The target is a carboxypeptidase regulatory-like domain-containing protein from Bacteroidota.

Target sequence: MKIRNLLWMLLLPALLAGCKTEVIPSGDLFITTRYEGMAENNVEVWVYESWQQFQGYEYLVSGFTNDYGEITFTDLEPGKYYLEAEKEKSSYFVLSKVDSVEIVDGRQTNKILNLESPAK

Starting nanobody, numbered sequentially along the chain: QVQLQESGGGLVQPGGSLRLSCAASGDIPLIYYMGWYRQSPGKQRELVATIGRRSPTDHVYSVKGRFTISRENAKNAWYLQMNSLKPEDTGVYYCHARLFDDDDSWGQGTQVTVSS

The two are predicted to dock like this:
């Protein structure tokens, strides 16, 4: 009986251990968009990993809020993110909000973006 | 800190046109949102138009069918094209910027007078 079978059996445990995926720290981001105290639907939201990426329009992910003014971004690495929300209400009236948020491992972070008009 | 300066105001006859400009200086990267406001004599300041970072830079929006807002990122400038001017458009026109930290910056205003 050749030692090759024993060597192959020893390699199997190492192969399986090498194929194990480490748990990557991540959190979820739940965003609510509002205008004049009411949920605002169909708001596009962009998530940026840094201020420089925000300035350069280099977003990580984006999406639109649903009919309840809600969107969730999942599996974000812990850290600070920059958020941009925008909606064209009409050809001359755009809603906008920029903010930041801290994502924490193993938690959902809830953020409200108030798309209020500029101060009077 | 961001400083805004309006220009292009003046006296014009009814039916005339003016182009207002807003030039920004200082911490430009903090600006994410711009607007034009006006204040007519005896009235409160009112919104004319807004534009955001994601709005098309060379796309022109109509305001009441007579006014158009636009943005020129390369010059850090915003514009209000006012056509078919009427006496009720008389007032002081203000440029406004909203900054990342939720501070607002206002220009000093430029007078627009529409009178025969």
């Amino acid at each position: 009986m050749k030692i090759r079978n024993l060597l192959w059996m020893l390699l199997l445990p190492a192969l399986l251990a090498g194929c194990k995926t480490e748990v990557i720290p991540s959190g979820d981001l739940f965003i609510t968009t509002r205008y004049e105290g009411m949920a605002e639907n169909n708001v596009e939201v962009w998530v940026y990993e840094s201020w420089q990426q925000f300035q350069g329009y280099e977003y990580l992910v984006s999406g639109f809020t649903n009919d309840y003014g809600e969107i969730t971004f999942t599996d974000l690495e812990p850290g600070k993110y920059y958020l941009e929300a925008e909606k064209e209400k009409s050809s001359y009236f755009v809603l906008s909000k920029v903010d930041s948020v801290e994502i924490v491992d193993g938690r959902q972070t809830n953020k409200i973006l108030n798309l209020e008009s500029p101060a009077k | 800190q961001v400083q805004l300066q309006e220009s292009g105001g003046g006296l014009v006859q009814p039916g005339g046109s003016l182009r207002l400009s807003c030039a920004a200086s200082g911490d430009i990267p903090l600006i994410y949102y711009m607007g034009w406001y006006r204040q007519s004599p005896g009235k409160q300041r009112e919104l004319v138009a807004t534009i955001g970072r994601r709005s098309p830079t060379d796309h022109v929006y109509s305001v009441k069918g007579r006014f158009t807002i636009s943005r020129e990122n390369a010059k850090n400038a915003w514009y209000l094209q006012m056509n078919s001017l009427k006496p009720e458009d008389t007032g002081v026109y203000y440029c406004h910027a909203r900054l990342f930290d939720d501070d607002d910056s206002w220009g000093q205003g430029t007078q627009v007078t529409v009178s025969s």

All structures and binding outcomes here were computed, and none was measured.

## Trial 1

Tyr33Arg and Ser55Thr changed the binder's CDR1 and CDR2. Tyr33 had rested on target Val94, Ser96 and Pro118 and hydrogen-bonded to the Val94 backbone; Ser55 had only grazed the target. In our computational screen, the pair was predicted to leave binding about unchanged, and the starting design remained the current lead. Arg33 moved to target Glu116 and the Ser117 backbone, apparently an even trade, while Thr55 added little.

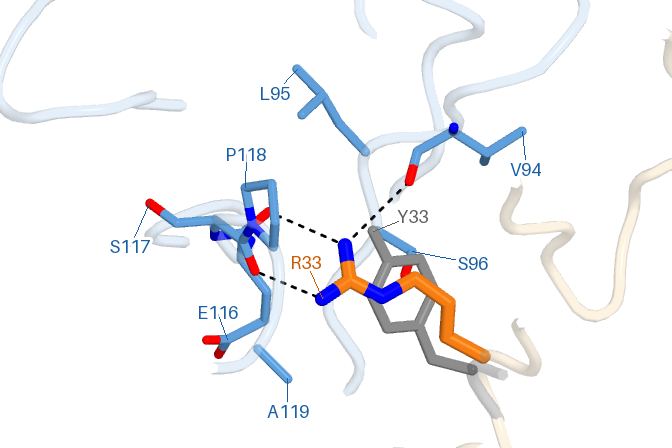
Tyr33Arg near target Val94, Glu116 and Ser117, with the old side chain gray, the new one orange and the target blue. Only one of the repeated predictions is pictured each time, with dashes for its possible hydrogen bonds; the description keeps to bonds found in a majority of the models.

## Trial 2

Gly52Ile replaced a residue that skimmed target Glu86 and Val94, and Arg98Trp one that met Pro118 and the Glu116 backbone. If tested, this variant should come out far behind the current lead, according to the prediction. Both new side chains found contacts, but the pose shifted and binder Tyr33 lost target Val94. The added bulk may have displaced the binder.

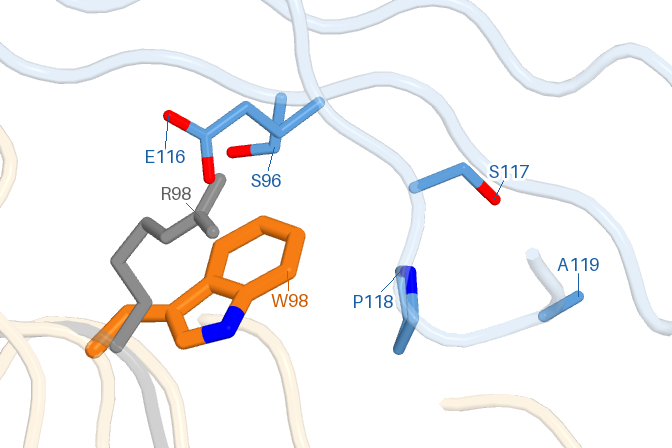
Arg98Trp beside target Glu116 and Pro118.

## Trial 3

Tyr33Arg returned with Gly52Thr and Asp58Thr. Tyr33 had lain across target Val94, Ser96 and Pro118, Gly52 had skimmed Glu86, and Asp58 had no lasting contact. The modelled variant may well bind more tightly than the current lead, and all three swaps were carried forward. Arg33 hydrogen-bonded to target Ser96 and the Glu116 backbone, Thr52 to Glu86, and Thr58 stayed clear. A small hydroxyl beside a carboxylate plausibly helped, particularly as Tyr33Arg had brought no gain in its earlier pairing, but no swap was isolated.

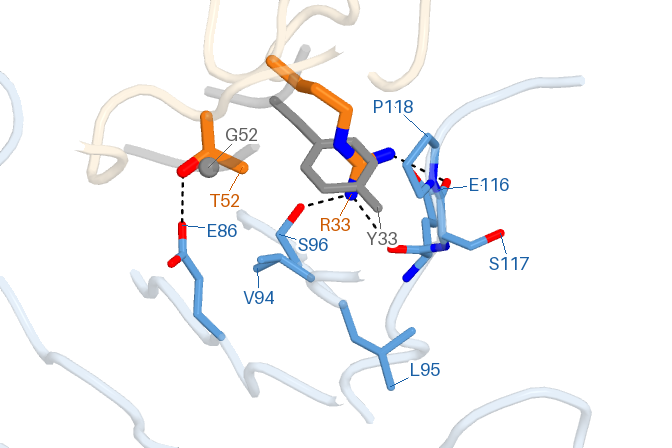
Tyr33Arg and Gly52Thr with target Glu86, Ser96 and Glu116.

## Trial 4

Arg33His and Phe100His came next. Arg33 had bonded to target Ser96 and Glu116, while Phe100, in CDR3, had nestled among target Trp51, Phe54, Tyr82 and Val98. Versus the current lead, the variant was predicted to be the weaker binder. His33 kept only target Pro118, His100 hardly engaged, and the pose moved. Histidine probably lacked both arginine's reach and phenylalanine's hydrophobic face.

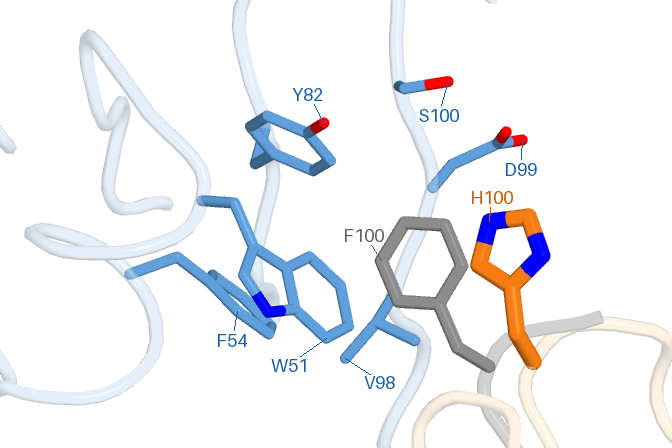
Phe100His facing target Trp51, Phe54, Tyr82 and Val98.

## Trial 5

Thr50Val and Arg53Lys altered CDR2. Thr50 had touched target Pro118. Arg53 had lain against target Phe54 and Tyr57, hydrogen-bonded to Tyr48 and formed a salt bridge with Glu84. Our screen predicted that the pair would greatly weaken binding. Val50 kept its contact, and Lys53 kept the salt bridge but lost target Tyr48. Arginine's flat, multiply bonding tip may matter beyond its charge, though the lost hydroxyl at position 50 could also have contributed.

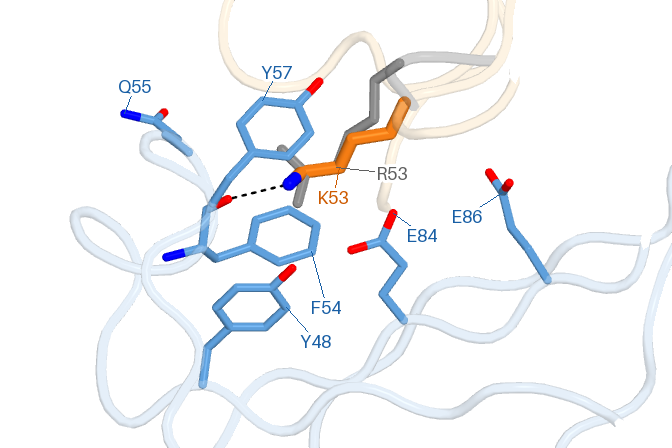
Arg53Lys among target Tyr48, Phe54, Tyr57 and Glu84.

## Trial 6

Arg33Lys, Arg53Lys and Arg54Lys were combined. Arg33 had bonded to target Ser96 and Glu116; Arg53 and Arg54 had shared target Tyr48, Tyr57 and Glu84, with Arg54 also covering Trp46. In a test, the variant would be expected to trail the current lead badly. It could not be placed reliably on the target. Since charge was preserved, arginine's shape and hydrogen bonding were probably what it missed.

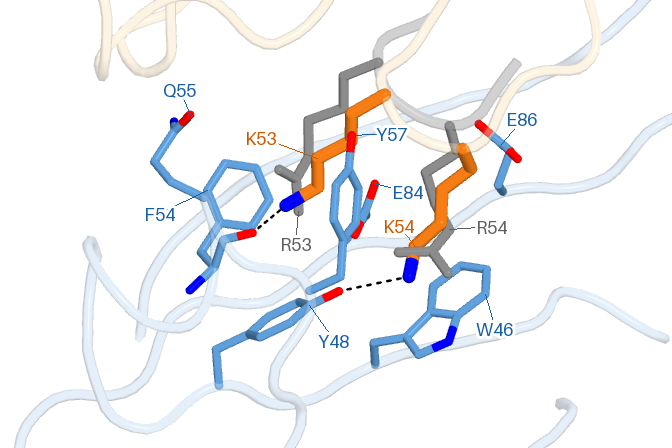
Arg53Lys and Arg54Lys near target Trp46, Tyr48, Tyr57 and Glu84.

## Trial 7

Tyr32Ala, Arg33Lys and Arg98Thr replaced three partners of target Glu116: Tyr32 and Arg33 had hydrogen-bonded to it, and Arg98 had formed a salt bridge. This variant may well bind less tightly than the current lead, the model suggested. Ala32 kept target Val98, Lys33 turned to the Ser117 and Pro118 backbone, and Thr98 made no lasting contact. Abandoning the glutamate was the likely cost.

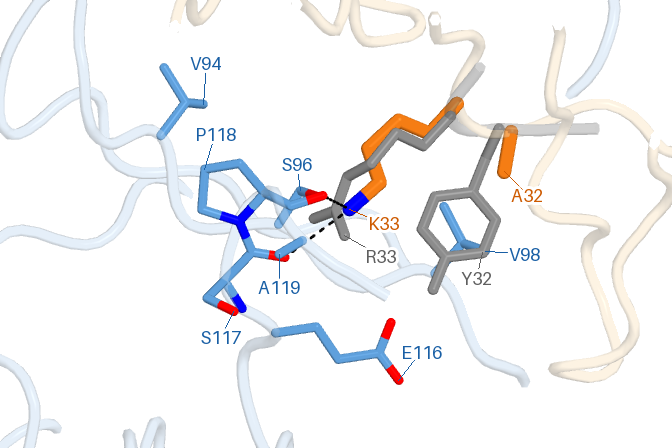
Arg33Lys and Tyr32Ala near target Val98, Glu116, Ser117 and Pro118.

## Trial 8

Tyr32Val and Arg33Ser shortened two CDR1 residues that had bonded to target Glu116 and rested on Val98 and Pro118, respectively. Against the current lead, this was probably the weaker binder in the prediction. Val32 still met target Val98, but Ser33 lost its hold. Keeping the hydrophobic contact apparently could not make up for the missing hydrogen bonds.

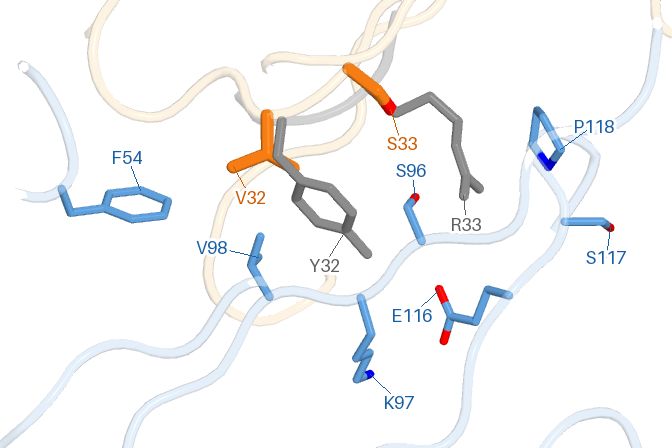
Tyr32Val and Arg33Ser opposite target Ser96, Val98 and Glu116.

## Trial 9

The swaps were Leu30Ala, Tyr32Lys and Thr52Asn. Leu30 had leaned on target Trp51, Tyr32 on Val98 while bonding to Glu116, and Thr52 had both touched and bonded to Glu86. Together they were computed to weaken binding sharply. Ala30 scarcely reached target Trp51, Lys32 missed Glu116, and Asn52 kept only its hydrogen bond. Binder Arg53 also lost target Tyr48, so the damage may have been spread across the interface.

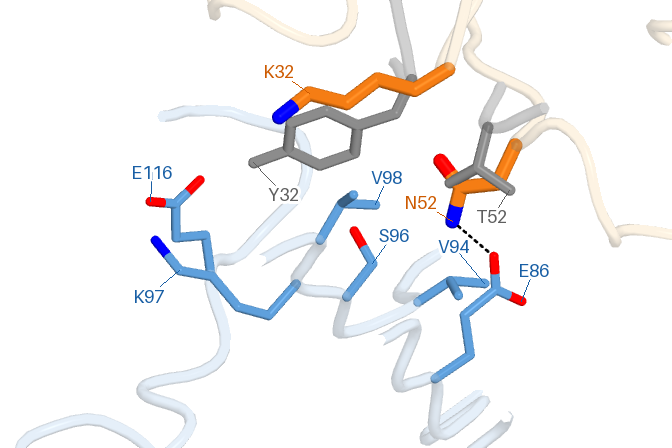
Tyr32Lys and Thr52Asn near target Glu86, Val98 and Glu116.

## Trial 10

Tyr32Phe accompanied Arg53Ser and Arg54Ile. Tyr32 had bonded to target Glu116, and both arginines had paired with Glu84 amid the target's aromatic rings. If tested, the variant should fall far behind the current lead, by prediction. No dependable binding arrangement emerged. Removing both positive partners of target Glu84 was a plausible cause.

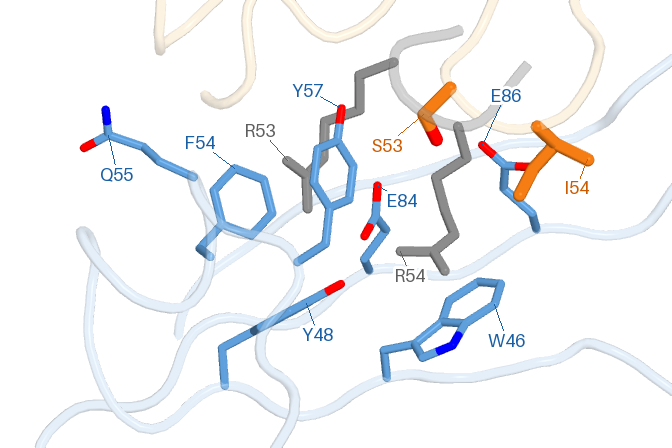
Arg54Ile and Arg53Ser laid onto the earlier design's pose, near target Trp46, Tyr48 and Glu84.

## Trial 11

Pro29Thr, Arg53Met and His59Asn followed. Pro29 had touched target Trp51 and Gln55, Arg53 had linked Tyr48, Phe54, Tyr57 and Glu84, and His59 had no stable partner. The modelled variant may well bind much less tightly than the current lead. Its position on the target was uncertain. Methionine offers length without charge or hydrogen-bond donors, making it a suspect, although losing proline could have loosened CDR1.

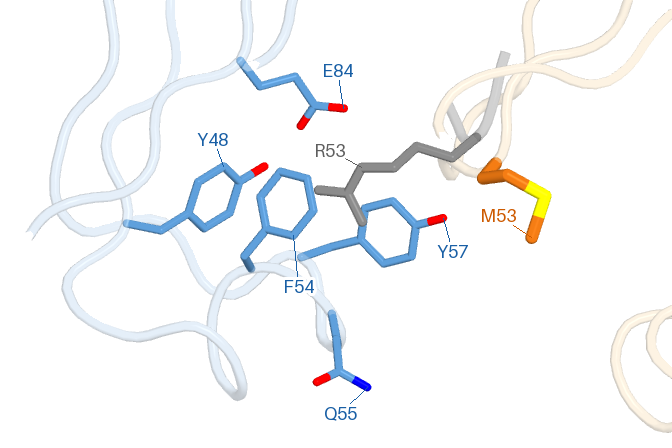
Arg53Met laid onto the earlier design's pose, among target Tyr48, Phe54, Tyr57 and Glu84.

## Trial 12

Leu30Phe was joined by Ser55Thr and Thr57Ile. Leu30 had touched only target Trp51, and neither CDR2 residue had a lasting contact. Versus the current lead, the variant was predicted to be the stronger binder, and it took over with all three swaps. Phe30 spanned target Trp51 and Phe54, Thr55 hydrogen-bonded to Glu86, and Ile57 settled on Tyr92 and Val94. Binder His59 and Lys64 also engaged target Tyr92. Broader hydrophobic coverage and the added hydrogen bonds could each have helped.

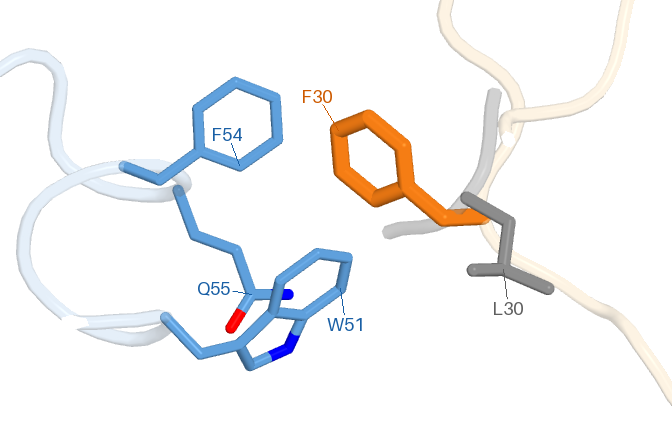
Leu30Phe beside target Trp51, Phe54 and Gln55.

## Trial 13

Arg33Tyr and Arg53Leu replaced residues that now formed salt bridges with target Glu116 and Glu84, respectively. Our screen predicted a large loss of binding. Tyr33 kept target Pro118, and Leu53 still lay against Phe54 and Tyr57, but both salt bridges and the bond to Tyr48 disappeared. Hydrophobic contact alone seemed insufficient beside these glutamates.

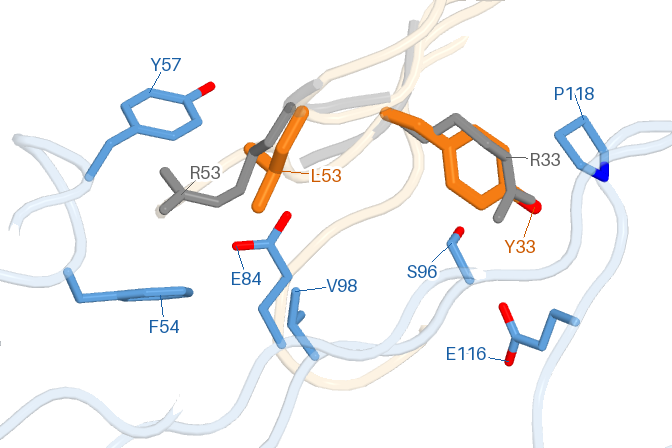
Arg53Leu and Arg33Tyr near target Tyr57, Glu84, Glu116 and Pro118.

## Trial 14

Phe30Val, Arg33Pro and Arg98Gly were made together. Phe30 had covered target Trp51 and Phe54, and both arginines had paired with Glu116. A test would be expected to put this variant far behind the current lead. Val30 still reached both rings and Pro33 touched target Pro118, but Gly98 was disengaged. Binder Tyr32 lost its bond to target Glu116 too, so the collapse of that network was a likely cause, perhaps with altered loop shapes.

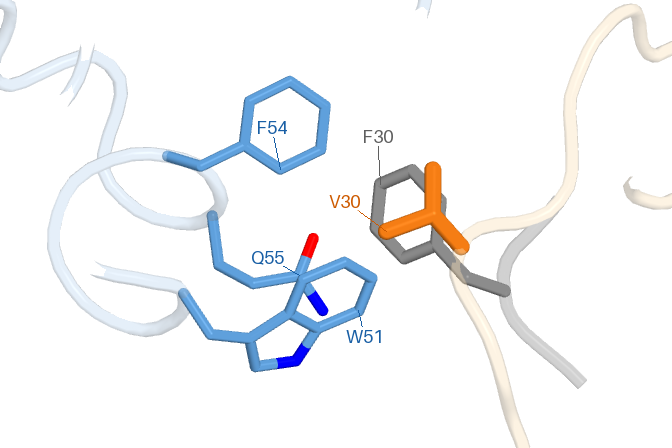
Phe30Val facing target Trp51, Phe54 and Gln55.

## Trial 15

The swaps were Phe30Ile, Thr50Pro and Arg53Thr. Phe30 had lain on target Trp51 and Phe54, Thr50 on Pro118, and Arg53 between Tyr48, Tyr57 and Glu84. On the model's reading, this variant may well bind far less tightly than the current lead. It had no credible docked structure. Threonine was probably too short to replace arginine, and proline may have distorted the start of CDR2.

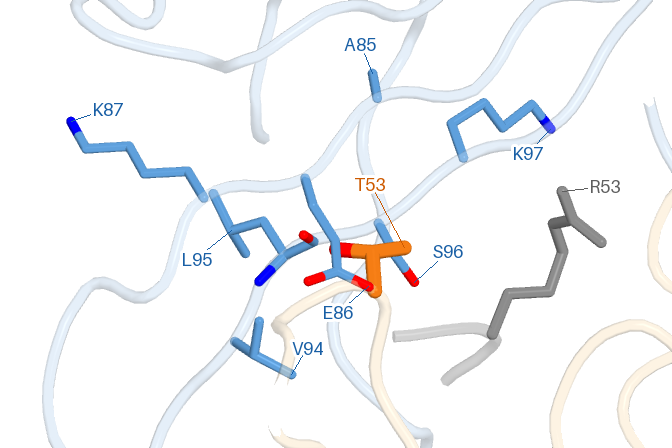
Arg53Thr laid onto the earlier design's pose, with target Glu86, Val94 and Ser96 drawn.

## Trial 16

Tyr32Leu, Arg98Lys and Asp102Glu preserved the charges. Tyr32 and Arg98 had engaged target Glu116, and Asp102 had formed a salt bridge with target Lys97. Beside the current lead, this was probably the weaker binder, as computed. Leu32 retained only target Val98, Lys98 and Glu102 found no regular partners, and binder Arg33 lost its salt bridge. These pairings apparently depended on geometry as well as charge.

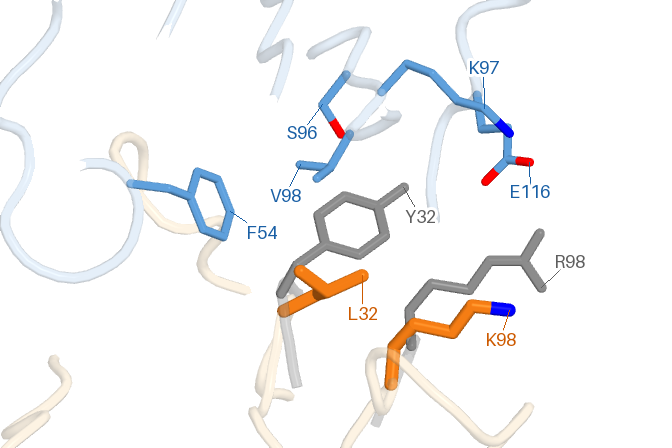
Tyr32Leu and Arg98Lys near target Lys97, Val98 and Glu116.

## Trial 17

Phe30Ile reappeared with Met34Ser and Thr52Gly. Phe30 had covered target Trp51 and Phe54, Met34 had stayed off the target, and Thr52 had bonded to Glu86. The screen predicted much weaker binding. Ile30 kept both rings and added target Gln55, but Gly52 lost the hydrogen bond. Binder Arg54 lost its salt bridge and Ile57 its hydrophobic contacts, suggesting a loosened CDR2. Ser34 remained clear, though position 34 usually supports a nanobody's core.

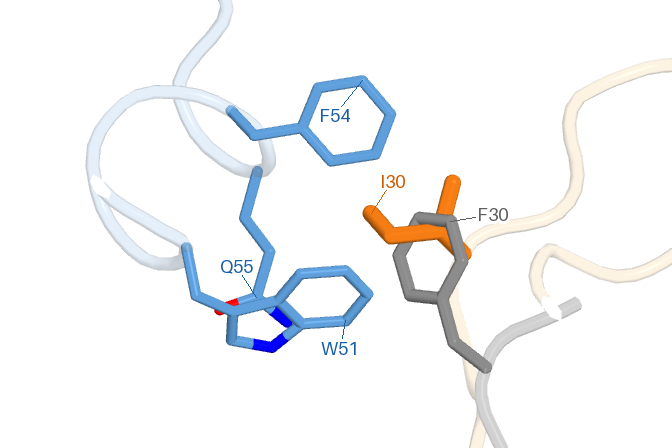
Phe30Ile against target Trp51, Phe54 and Gln55.

## Trial 18

Phe30Lys, Arg53Tyr and Phe100Arg came together. Both phenylalanines had rested on target Trp51 and Phe54, while Arg53 had paired with Glu84. If tested, the variant would be expected to finish far behind the current lead. The model could not settle how it bound. Putting charges on the hydrophobic patch while removing one beside the glutamate probably mismatched both sites.

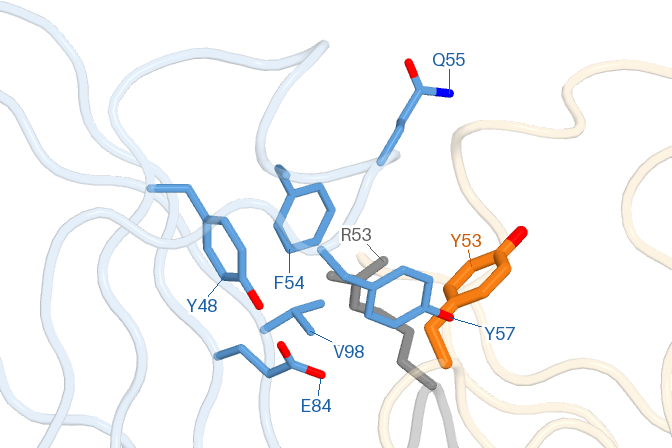
Arg53Tyr laid onto the earlier design's pose, near target Tyr48, Phe54, Tyr57 and Glu84.

## Trial 19

Phe30Tyr was paired with Leu99Phe. Phe30 had covered target Trp51 and Phe54, and Leu99 had no persistent contact. The modelled variant may well bind more tightly than the current lead, and both swaps were kept. Tyr30 retained both rings and reached target Gln55, while Phe99 stayed off the target. Ile30 had also reached that glutamine in a poorer variant, so the contacts did not fully explain the gain; Phe99 may have acted through CDR3's shape.

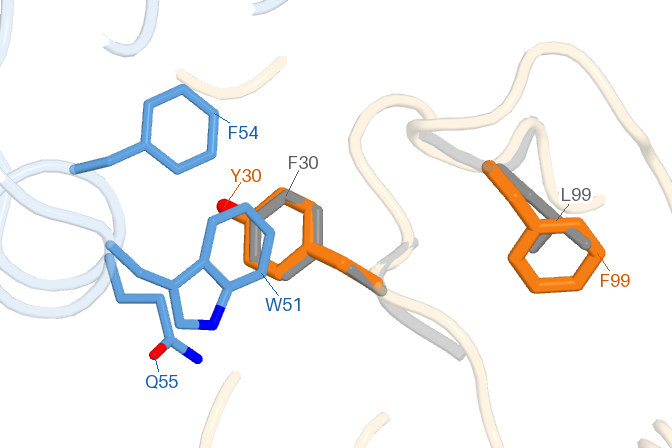
Phe30Tyr beside target Trp51, Phe54 and Gln55.

## The resulting design

The trial 19 variant was the best overall, with a confidently modelled interface and far better predicted binding than the start. It carried Leu30Tyr, Tyr33Arg, Gly52Thr, Ser55Thr, Thr57Ile, Asp58Thr and Leu99Phe.

Final sequence: QVQLQESGGGLVQPGGSLRLSCAASGDIPYIYRMGWYRQSPGKQRELVATITRRTPITHVYSVKGRFTISRENAKNAWYLQMNSLKPEDTGVYYCHARFFDDDDSWGQGTQVTVSS

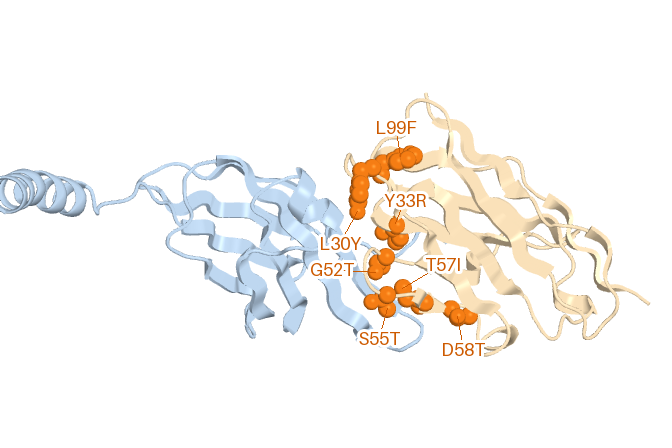
The whole final complex, with the target pale blue, the binder pale orange and side chains that differ from the start as orange spheres.

## What the target wants

The predictions favored arginine at binder positions 53 and 54, where flat, charged tips met target Glu84 and Tyr48 among aromatic rings. Every variant that replaced Arg53 fared far worse, even with lysine, although each carried other swaps. Around target Glu116, they favored binder Tyr32, Arg33 and Arg98, with Asp102 pairing with nearby target Lys97.

The target's Trp51 and Phe54 patch suited aromatic side chains: tyrosine or phenylalanine at binder position 30, and phenylalanine at 100. Target Glu86 suited small hydroxyl donors, the threonines at 52 and 55. Binder Ile57 covered target Tyr92 and Val94, while Thr50 and framework residues Tyr37 and Leu47 held the target's tail around Pro118 and Ala119.

The predictions argued against trading the interface arginines for lysine or neutral residues, putting small or charged side chains on the aromatic patch, and replacing Thr52 with glycine or a larger residue. Because swaps always came in groups, these preferences were inferences from recurring patterns.